# Designing a minibinder for the tail terminator

The target is the tail terminator protein.

Target sequence: MVVQVDDTLFPDIQEVLMVYLAPLGETDTEPPIADDSDDPDSVGVGIQINRVGGHNDGISDYPRVQITCHHPDPRGASLLARKVANYMERIIDASIVVEDEPKPIGIDSCRVDTPPESEPYENPDARREVAFYALSLQKPWRI

Starting binder sequence: GEKEREQLGNVLKVRYRRLLREEVRARANEAMAAGAKSYKKAEHKIKKQLKGKYHDLMLAEFNQ

Here is the predicted structure of the unmutated complex.
Amino acid sequence: MVVQVDDTLFPDIQEVLMVYLAPLGETDTEPPIADDSDDPDSVGVGIQINRVGGHNDGISDYPRVQITCHHPDPRGASLLARKVANYMERIIDASIVVEDEPKPIGIDSCRVDTPPESEPYENPDARREVAFYALSLQKPWRI
Amino acid sequence: GEKEREQLGNVLKVRYRRLLREEVRARANEAMAAGAKSYKKAEHKIKKQLKGKYHDLMLAEFNQ
């Protein structure tokens, strides 16, 4: 990572969301691995969080985030995705402690770009639910 | 307080998952250098071996 003259970075939205969603299950940037199988292709249970776009204007960051809910059962994936959607709906009310940030992180806005059950009918992976959220948050305080 | 304990628990869960991921990657890379045929298979095996260790470490820190 290249740090420029500004010694303040925008918070890592993936880390913020991994902490915020942690009560719902395993959160990670990578797909979960099934604990009870020796098959490396088996579907694990978890919430995968990836920043897939966005921009910033130097004051606010506007990330676009993909949240993928994995479960060996399609009903399980759907349930997990609905729980995530409820949490994301209330994220603007949260104060999120992240290990590397001096102060808790606040989210200014969160909007659903693609709701969890919007996968194409041709999608071969019925064991996961993919949703996209657009968020905004401010740069932390500077001294 | 109860909210601060919950926040600590969430932070520790994320920290220990990151630590697990880092060790798994390091060991999988070593396995590939030693002749393993599939990174994905090595990664999967190593994660299963180590997941309990990191869970126990996380709980130990949380309960201090």
């Amino acid at each position: 990572m290249v740090v420029q003259v500004d010694d303040t970075l925008f918070p890592d939205i993936q880390e913020v969301l991994m902490v915020y969603l942690a009560p719902l299950g395993e959160t990670d940037t990578e797909p979960p691995i099934a604990d009870d199988s020796d098959d490396p292709d088996s579907v694990g249970v978890g919430i995968q969080i990836n920043r897939v776009g966005g921009h910033n204007d130097g004051i606010s960051d506007y990330p676009r985030v993909q949240i993928t809910c994995h479960h060996p059962d399609p009903r399980g994936a759907s349930l997990l995705a609905r729980k995530v959607a409820n949490y994301m709906e209330r994220i603007i009310d949260a104060s999120i402690v992240v290990e590397d940030e001096p102060k808790p992180i606040g989210i200014d806005s969160c909007r659903v770009d693609t709701p969890p059950e919007s996968e194409p009918y041709e999608n071969p992976d019925a064991r996961r639910e993919v949703a996209f959220y657009a968020l905004s948050l401010q740069k932390p305080w500077r001294i | 307080g109860e909210k601060e304990r919950e926040q600590l628990g969430n932070v520790l869960k994320v920290r220990y998952r990151r630590l697990l991921r880092e060790e798994v990657r390091a060991r999988a890379n070593e396995a590939m250098a030693a002749g393993a045929k599939s990174y994905k298979k090595a990664e999967h095996k190593i994660k299963k071996q180590l997941k309990g260790k990191y869970h126990d470490l996380m709980l130990a820190e949380f309960n201090q």

Every structure and binding effect described here is predicted by computation, and none is measured.

## The binder's first helix

Q: Binder Gln7 rests against target Val97 and hydrogen-bonds to the backbone of target Ser95. With Gln7 to Glu, does the binder still hold on as well as before?

A: Yes, and it is predicted to hold better, so Glu7 is carried forward. It keeps the Val97 contact but loses the hydrogen bond, which leaves the gain unexplained.

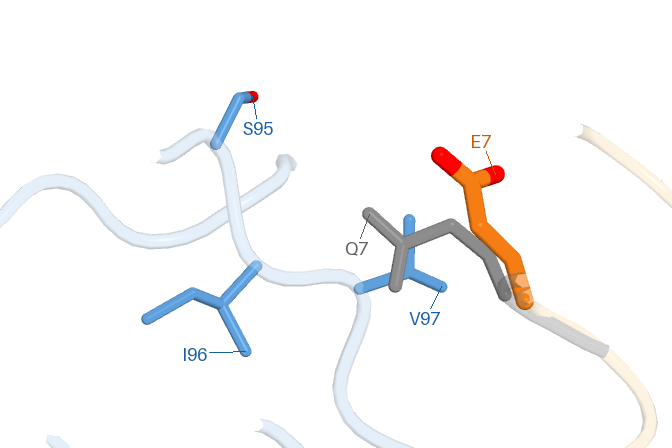
Gln7 to Glu beside target Ser95, Ile96 and Val97, with the old side chain gray, the new one orange and target residues blue. The close-ups each come from a single predicted structure, whose polar contacts are dashed; some don't hold up in repeat predictions, and the text doesn't count them.

Q: Binder Asn10 touches target Ala22 and Pro23, and binder Arg17 touches target Glu26. How do Asn10 to Met and Arg17 to Pro together affect the favourability of binding?

A: Predicted favourability falls sharply, and both are discarded. No reliable bound arrangement emerges. Proline probably disrupts the helix, although neither replacement is tested alone.

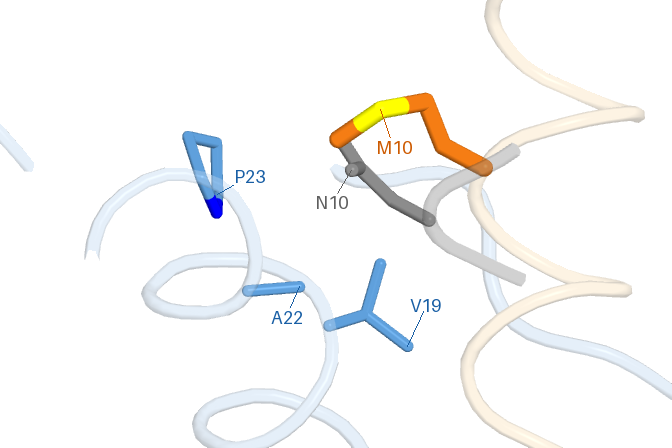
Asn10 to Met, overlaid on the earlier design's pose, near target Val19, Ala22 and Pro23.

Q: Binder Lys13 grazes target Ala22, and binder Arg25 forms a salt bridge with target Glu30. What is the effect of Lys13 to Arg with Arg25 to Tyr?

A: Unfavourable: predicted binding suffers, and neither is kept. Arg13 only brushes target Ala22 and Pro23, while Tyr25 finds no lasting partner. The lost salt bridge is a plausible cause.

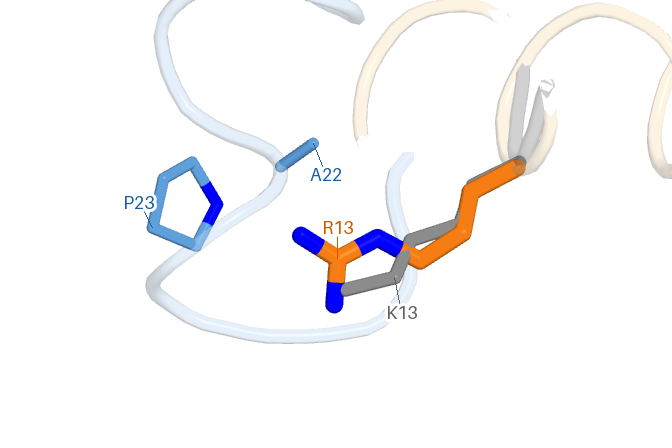
Lys13 to Arg near target Ala22 and Pro23.

Q: Does Arg25 to Gly alone, removing the side chain that pairs with target Glu30, strengthen the binder's hold?

A: No, predicted binding weakens, so Arg25 stays. Glycine makes no stable contact, although binder Arg17 gains a hydrogen bond to the backbone of target Thr27. The charge pair probably matters, and glycine may also loosen the helix.

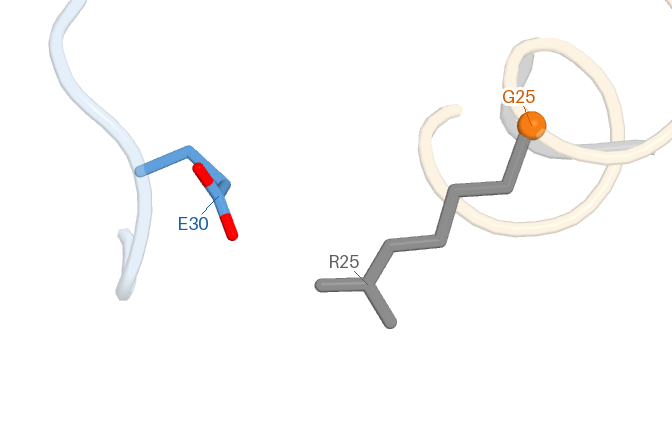
Arg25 to Gly opposite target Glu30.

## The margins of the interface

Q: Binder Gly1, at the chain's start, and Met58, in the second helix, make no lasting target contact. Is Gly1 to Ser with Met58 to Lys an improvement on the best design so far?

A: Yes, a predicted improvement, and both are carried forward. Neither new residue engages the target. Elsewhere, binder Arg21 gains a salt bridge to target Glu30, while binder Arg18 and Lys40 lose theirs to target Glu99 and Asp41, respectively. These mixed changes offer no clear explanation, and neither replacement can be credited alone.

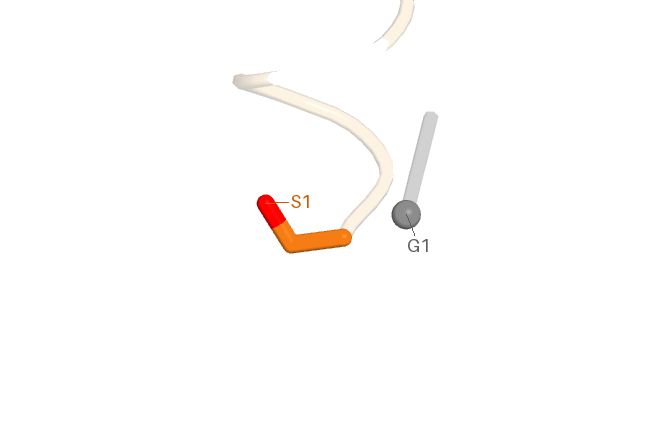
Gly1 to Ser, with no target residue near enough to draw.

Q: Binder Ser38, in the loop between the helices, lightly brushes target Pro40. How does binding shift, if at all, with Ser38 to Ile?

A: Predicted binding shifts far downward, so Ser38 stays. The binder can no longer be placed on the target with confidence. A bulky, branched side chain may distort the turn that aligns the helices.

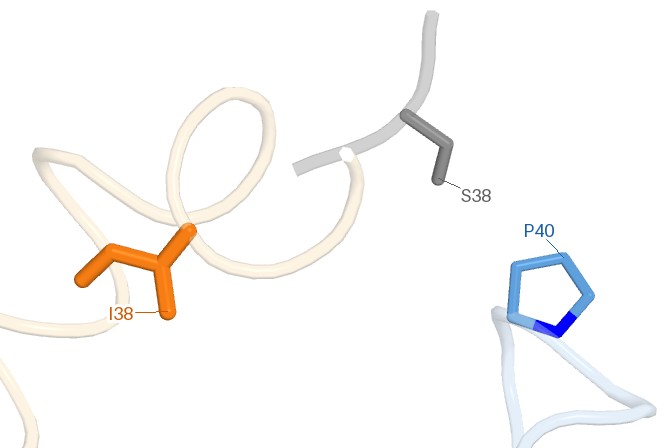
Ser38 to Ile, overlaid on the earlier design's pose, near target Pro40.

## Around the target's acidic loop

Q: Binder Arg17, in the first helix, now lies against target Glu26 and hydrogen-bonds to the backbone of target Gly25. With Arg17 to His, does the binder hold on as well as before?

A: Yes, and its predicted hold improves, so His17 is kept. It touches target Glu26 and Asp28 and hydrogen-bonds to Asp28. Binder Lys13 gains hydrogen bonds to the target backbone at Ala22 and Gly25, and binder Lys47 gains a salt bridge to target Asp35. The compact polar ring may let its neighbours settle against the loop.

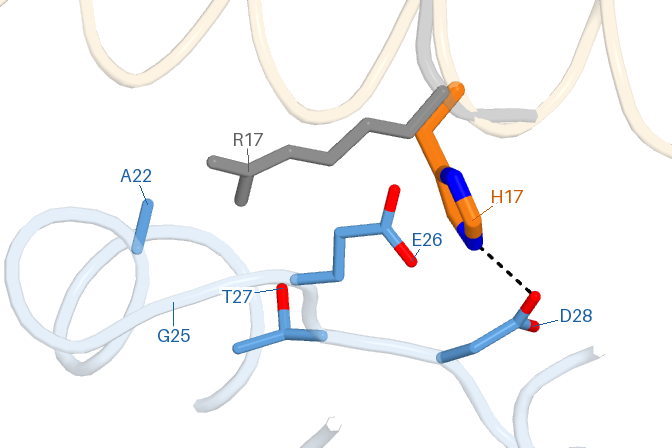
Arg17 to His among target Ala22, Gly25, Glu26, Thr27 and Asp28.

Q: Binder Glu43, in the second helix, leans on target Ile33. How does Glu43 to Tyr affect the favourability of binding?

A: Computed favourability drops steeply, and Glu43 stays. Tyr43 lies against target Glu30 instead, and binder His17 loses its contact with target Asp28. The large ring may push the binder out of its fit along the loop.

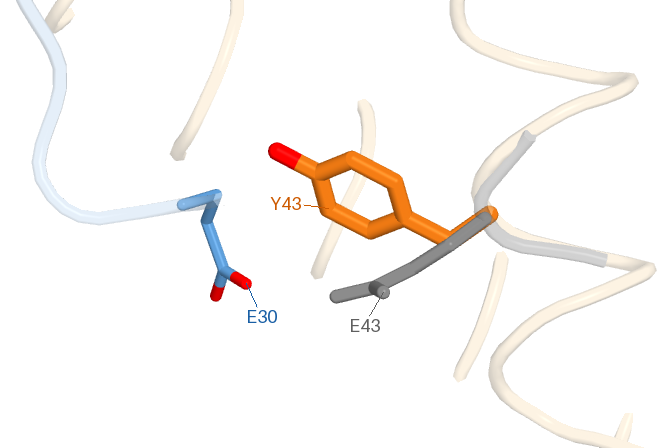
Glu43 to Tyr near target Glu30, with the old binder overlaid on the new pose.

Q: Binder Lys13 bonds to the target backbone at Ala22 and Gly25. Binder Lys47, in the second helix, forms salt bridges with target Glu26 and Asp35, and touches target Ile33 while bonding to its backbone. How would you characterise Lys13 to Met with Lys47 to Tyr?

A: Neutral: predicted binding is about the same, and neither is adopted. Met13 touches Ala22 without the hydrogen bonds. Tyr47 hydrogen-bonds to Glu26 and lies against Ile33 and Asp35, perhaps compensating for the lost salt bridges.

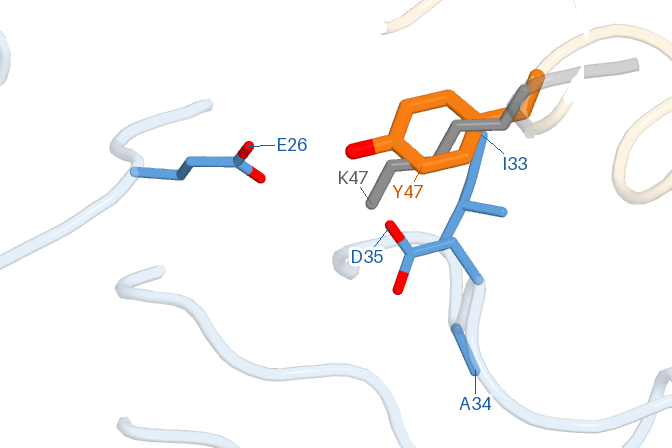
Lys47 to Tyr beside target Glu26, Ile33, Ala34 and Asp35.

Q: Binder Glu7 touches target Val97, while binder Lys47 engages target Glu26, Ile33 and Asp35. Does Glu7 to Gln with Lys47 to Tyr strengthen the hold?

A: No, predicted binding stays roughly where it is, and the best design so far stands. Gln7 regains its bond to the backbone of target Ser95, and Tyr47 rests on Ile33 and Asp35. Undoing the earlier gain at position 7 shows no net cost, so the replacements may offset each other, or Glu7 may matter less here.

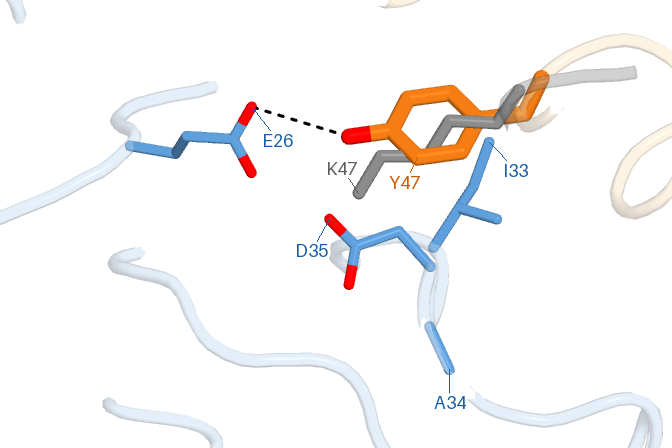
Lys47 to Tyr in this design, with target Glu26, Ile33, Ala34 and Asp35.

Q: Binder Lys51, in the second helix, forms a salt bridge with target Asp35. Is Lys51 to Arg an improvement on the best design so far?

A: No, the two are predicted to be roughly equal, and Lys51 stays. Arg51 keeps the salt bridge, suggesting that either positive side chain serves. New hydrogen bonds from binder Lys40 and His44 to the target backbone bring no evident benefit.

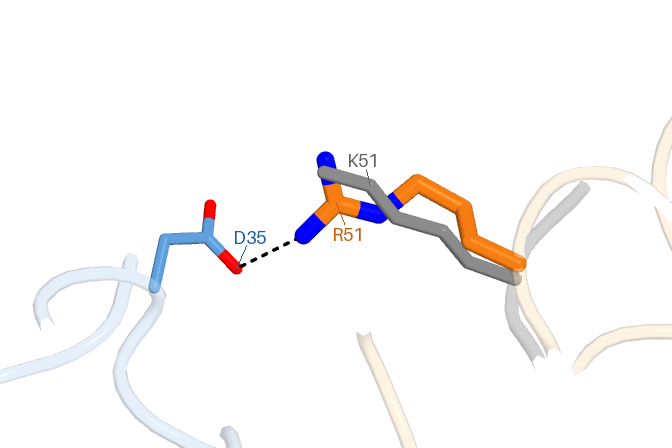
Lys51 to Arg opposite target Asp35.

Q: Binder Arg25 pairs with target Glu30, and binder Lys51 with target Asp35. How does binding shift, if at all, with Arg25 to Met and Lys51 to His?

A: Modelled binding shifts far downward, and both are rejected. Met25 has no stable contact, and His51 touches Asp35 with a hydrogen bond in place of the salt bridge. Binder Arg21 also loses its bridge to Glu30. Removing positive charge opposite this acidic loop is the likely cause, though each replacement's share is unknown.

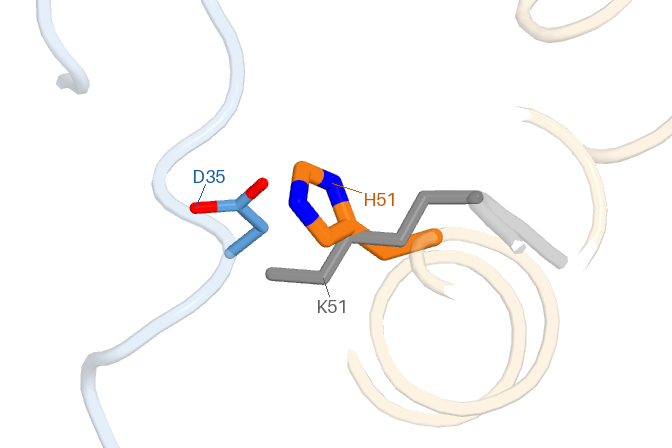
Lys51 to His opposite target Asp35.

Q: Binder Arg21, in the first helix, forms salt bridges with target Asp28 and Glu30, bonds to the backbone of target Pro31 and touches target Ile33. With Arg21 to Phe, does the binder hold on as well as before?

A: No, it is predicted to hold less well, so Arg21 stays. Phe21 keeps only the Ile33 contact, and binder Arg25 loses its bridge to Glu30. Nonpolar contact apparently cannot replace arginine's polar network.

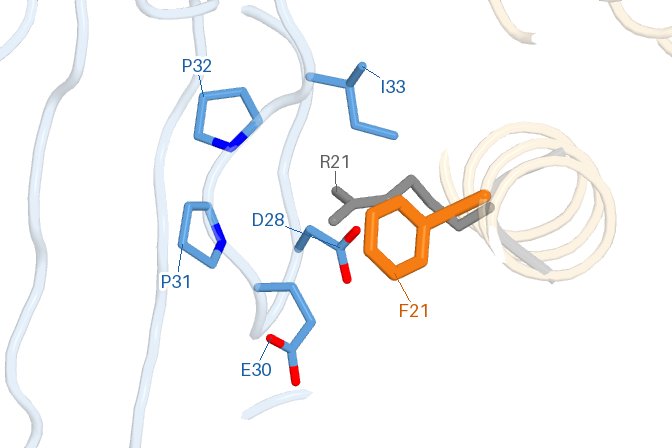
Arg21 to Phe near target Asp28, Glu30, Pro31, Pro32 and Ile33.

## Along the face of the first helix

Q: Binder Lys13 touches target Ala22 and bonds to the target backbone there and at Gly25. How does Lys13 to Gln affect the favourability of binding?

A: Predicted favourability is essentially unaffected, and Lys13 stays. Gln13 merely skims target Ala22 and Glu26, so lysine's hydrogen bonds seem to add little overall.

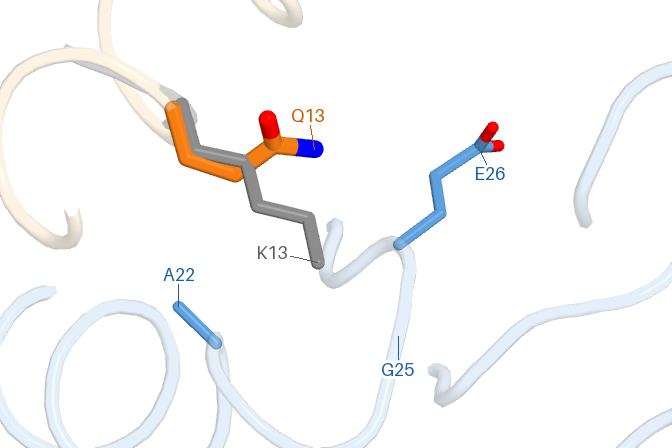
Lys13 to Gln near target Ala22, Gly25 and Glu26.

Q: Binder Glu7 rests on target Val97, and binder Arg15 forms a salt bridge with target Glu99. How would you characterise Glu7 to Phe with Arg15 to His?

A: Strongly unfavourable: predicted binding suffers greatly, and neither is kept. Phe7 lies against target Ser95 and Val97, while His15 scarcely reaches Glu99. Shorter and mostly uncharged, histidine probably costs a useful salt bridge, but the phenylalanine may also contribute.

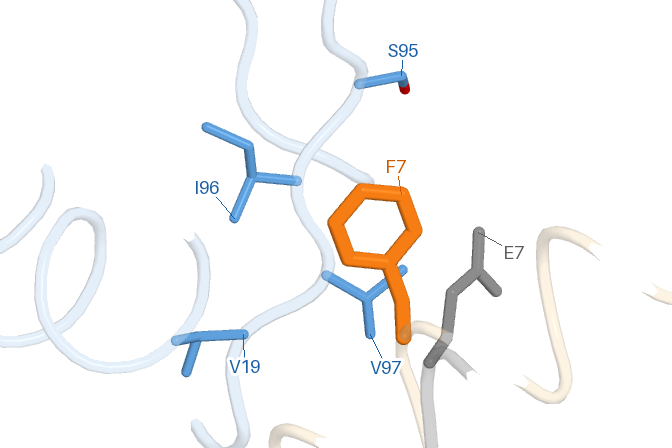
Glu7 to Phe near target Val19, Ser95, Ile96 and Val97.

Q: Binder Arg25 still pairs with target Glu30. Does Arg25 to Pro strengthen the hold?

A: No, predicted binding becomes much weaker, and Arg25 stays. Pro25 makes no lasting contact, and binder Lys47 loses its salt bridge to target Glu26. Besides removing the charge, proline probably distorts the helix, since it lacks a backbone hydrogen-bond donor.

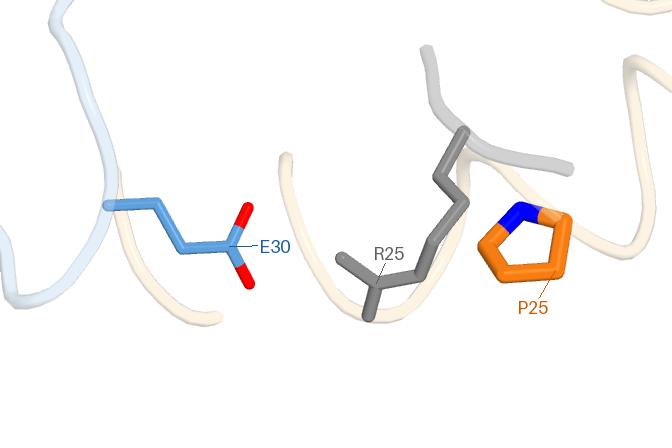
Arg25 to Pro opposite target Glu30.

## The whole interface

The best design overall carries Gly1 to Ser, Gln7 to Glu, Arg17 to His and Met58 to Lys. It is predicted to bind far better than the starting design, and its interface is modelled with confidence.

Final binder sequence: SEKEREELGNVLKVRYHRLLREEVRARANEAMAAGAKSYKKAEHKIKKQLKGKYHDLKLAEFNQ

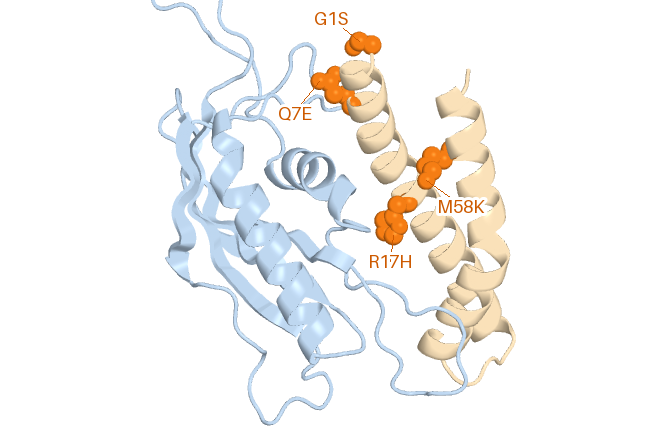
The final complex, with the target pale blue, the binder pale orange and side chains that differ from the start as orange spheres.

The predictions favour positive side chains facing the target's acidic loop: binder Arg21 and Arg25 toward target Asp28 and Glu30, and lysine or arginine at binder position 51 toward target Asp35. Charge is not the whole story, since histidine is preferred to arginine at binder position 17, and tyrosine is tolerated at 47 in the pairs tried. Binder position 13 also accepts glutamine.

Toward the start of the binder's first helix, Val11 lies on target Val97 and Glu99, and Val14 on target Met18 and Val19, though neither valine is varied. Binder Arg18 pairs with target Glu15, also untested. The predictions support keeping binder Arg15 opposite target Glu99 and glutamate at position 7, both tentatively.

They disfavour uncharged residues at binder positions 21 and 25, isoleucine at 38 in the loop, tyrosine at 43, and proline within the first helix.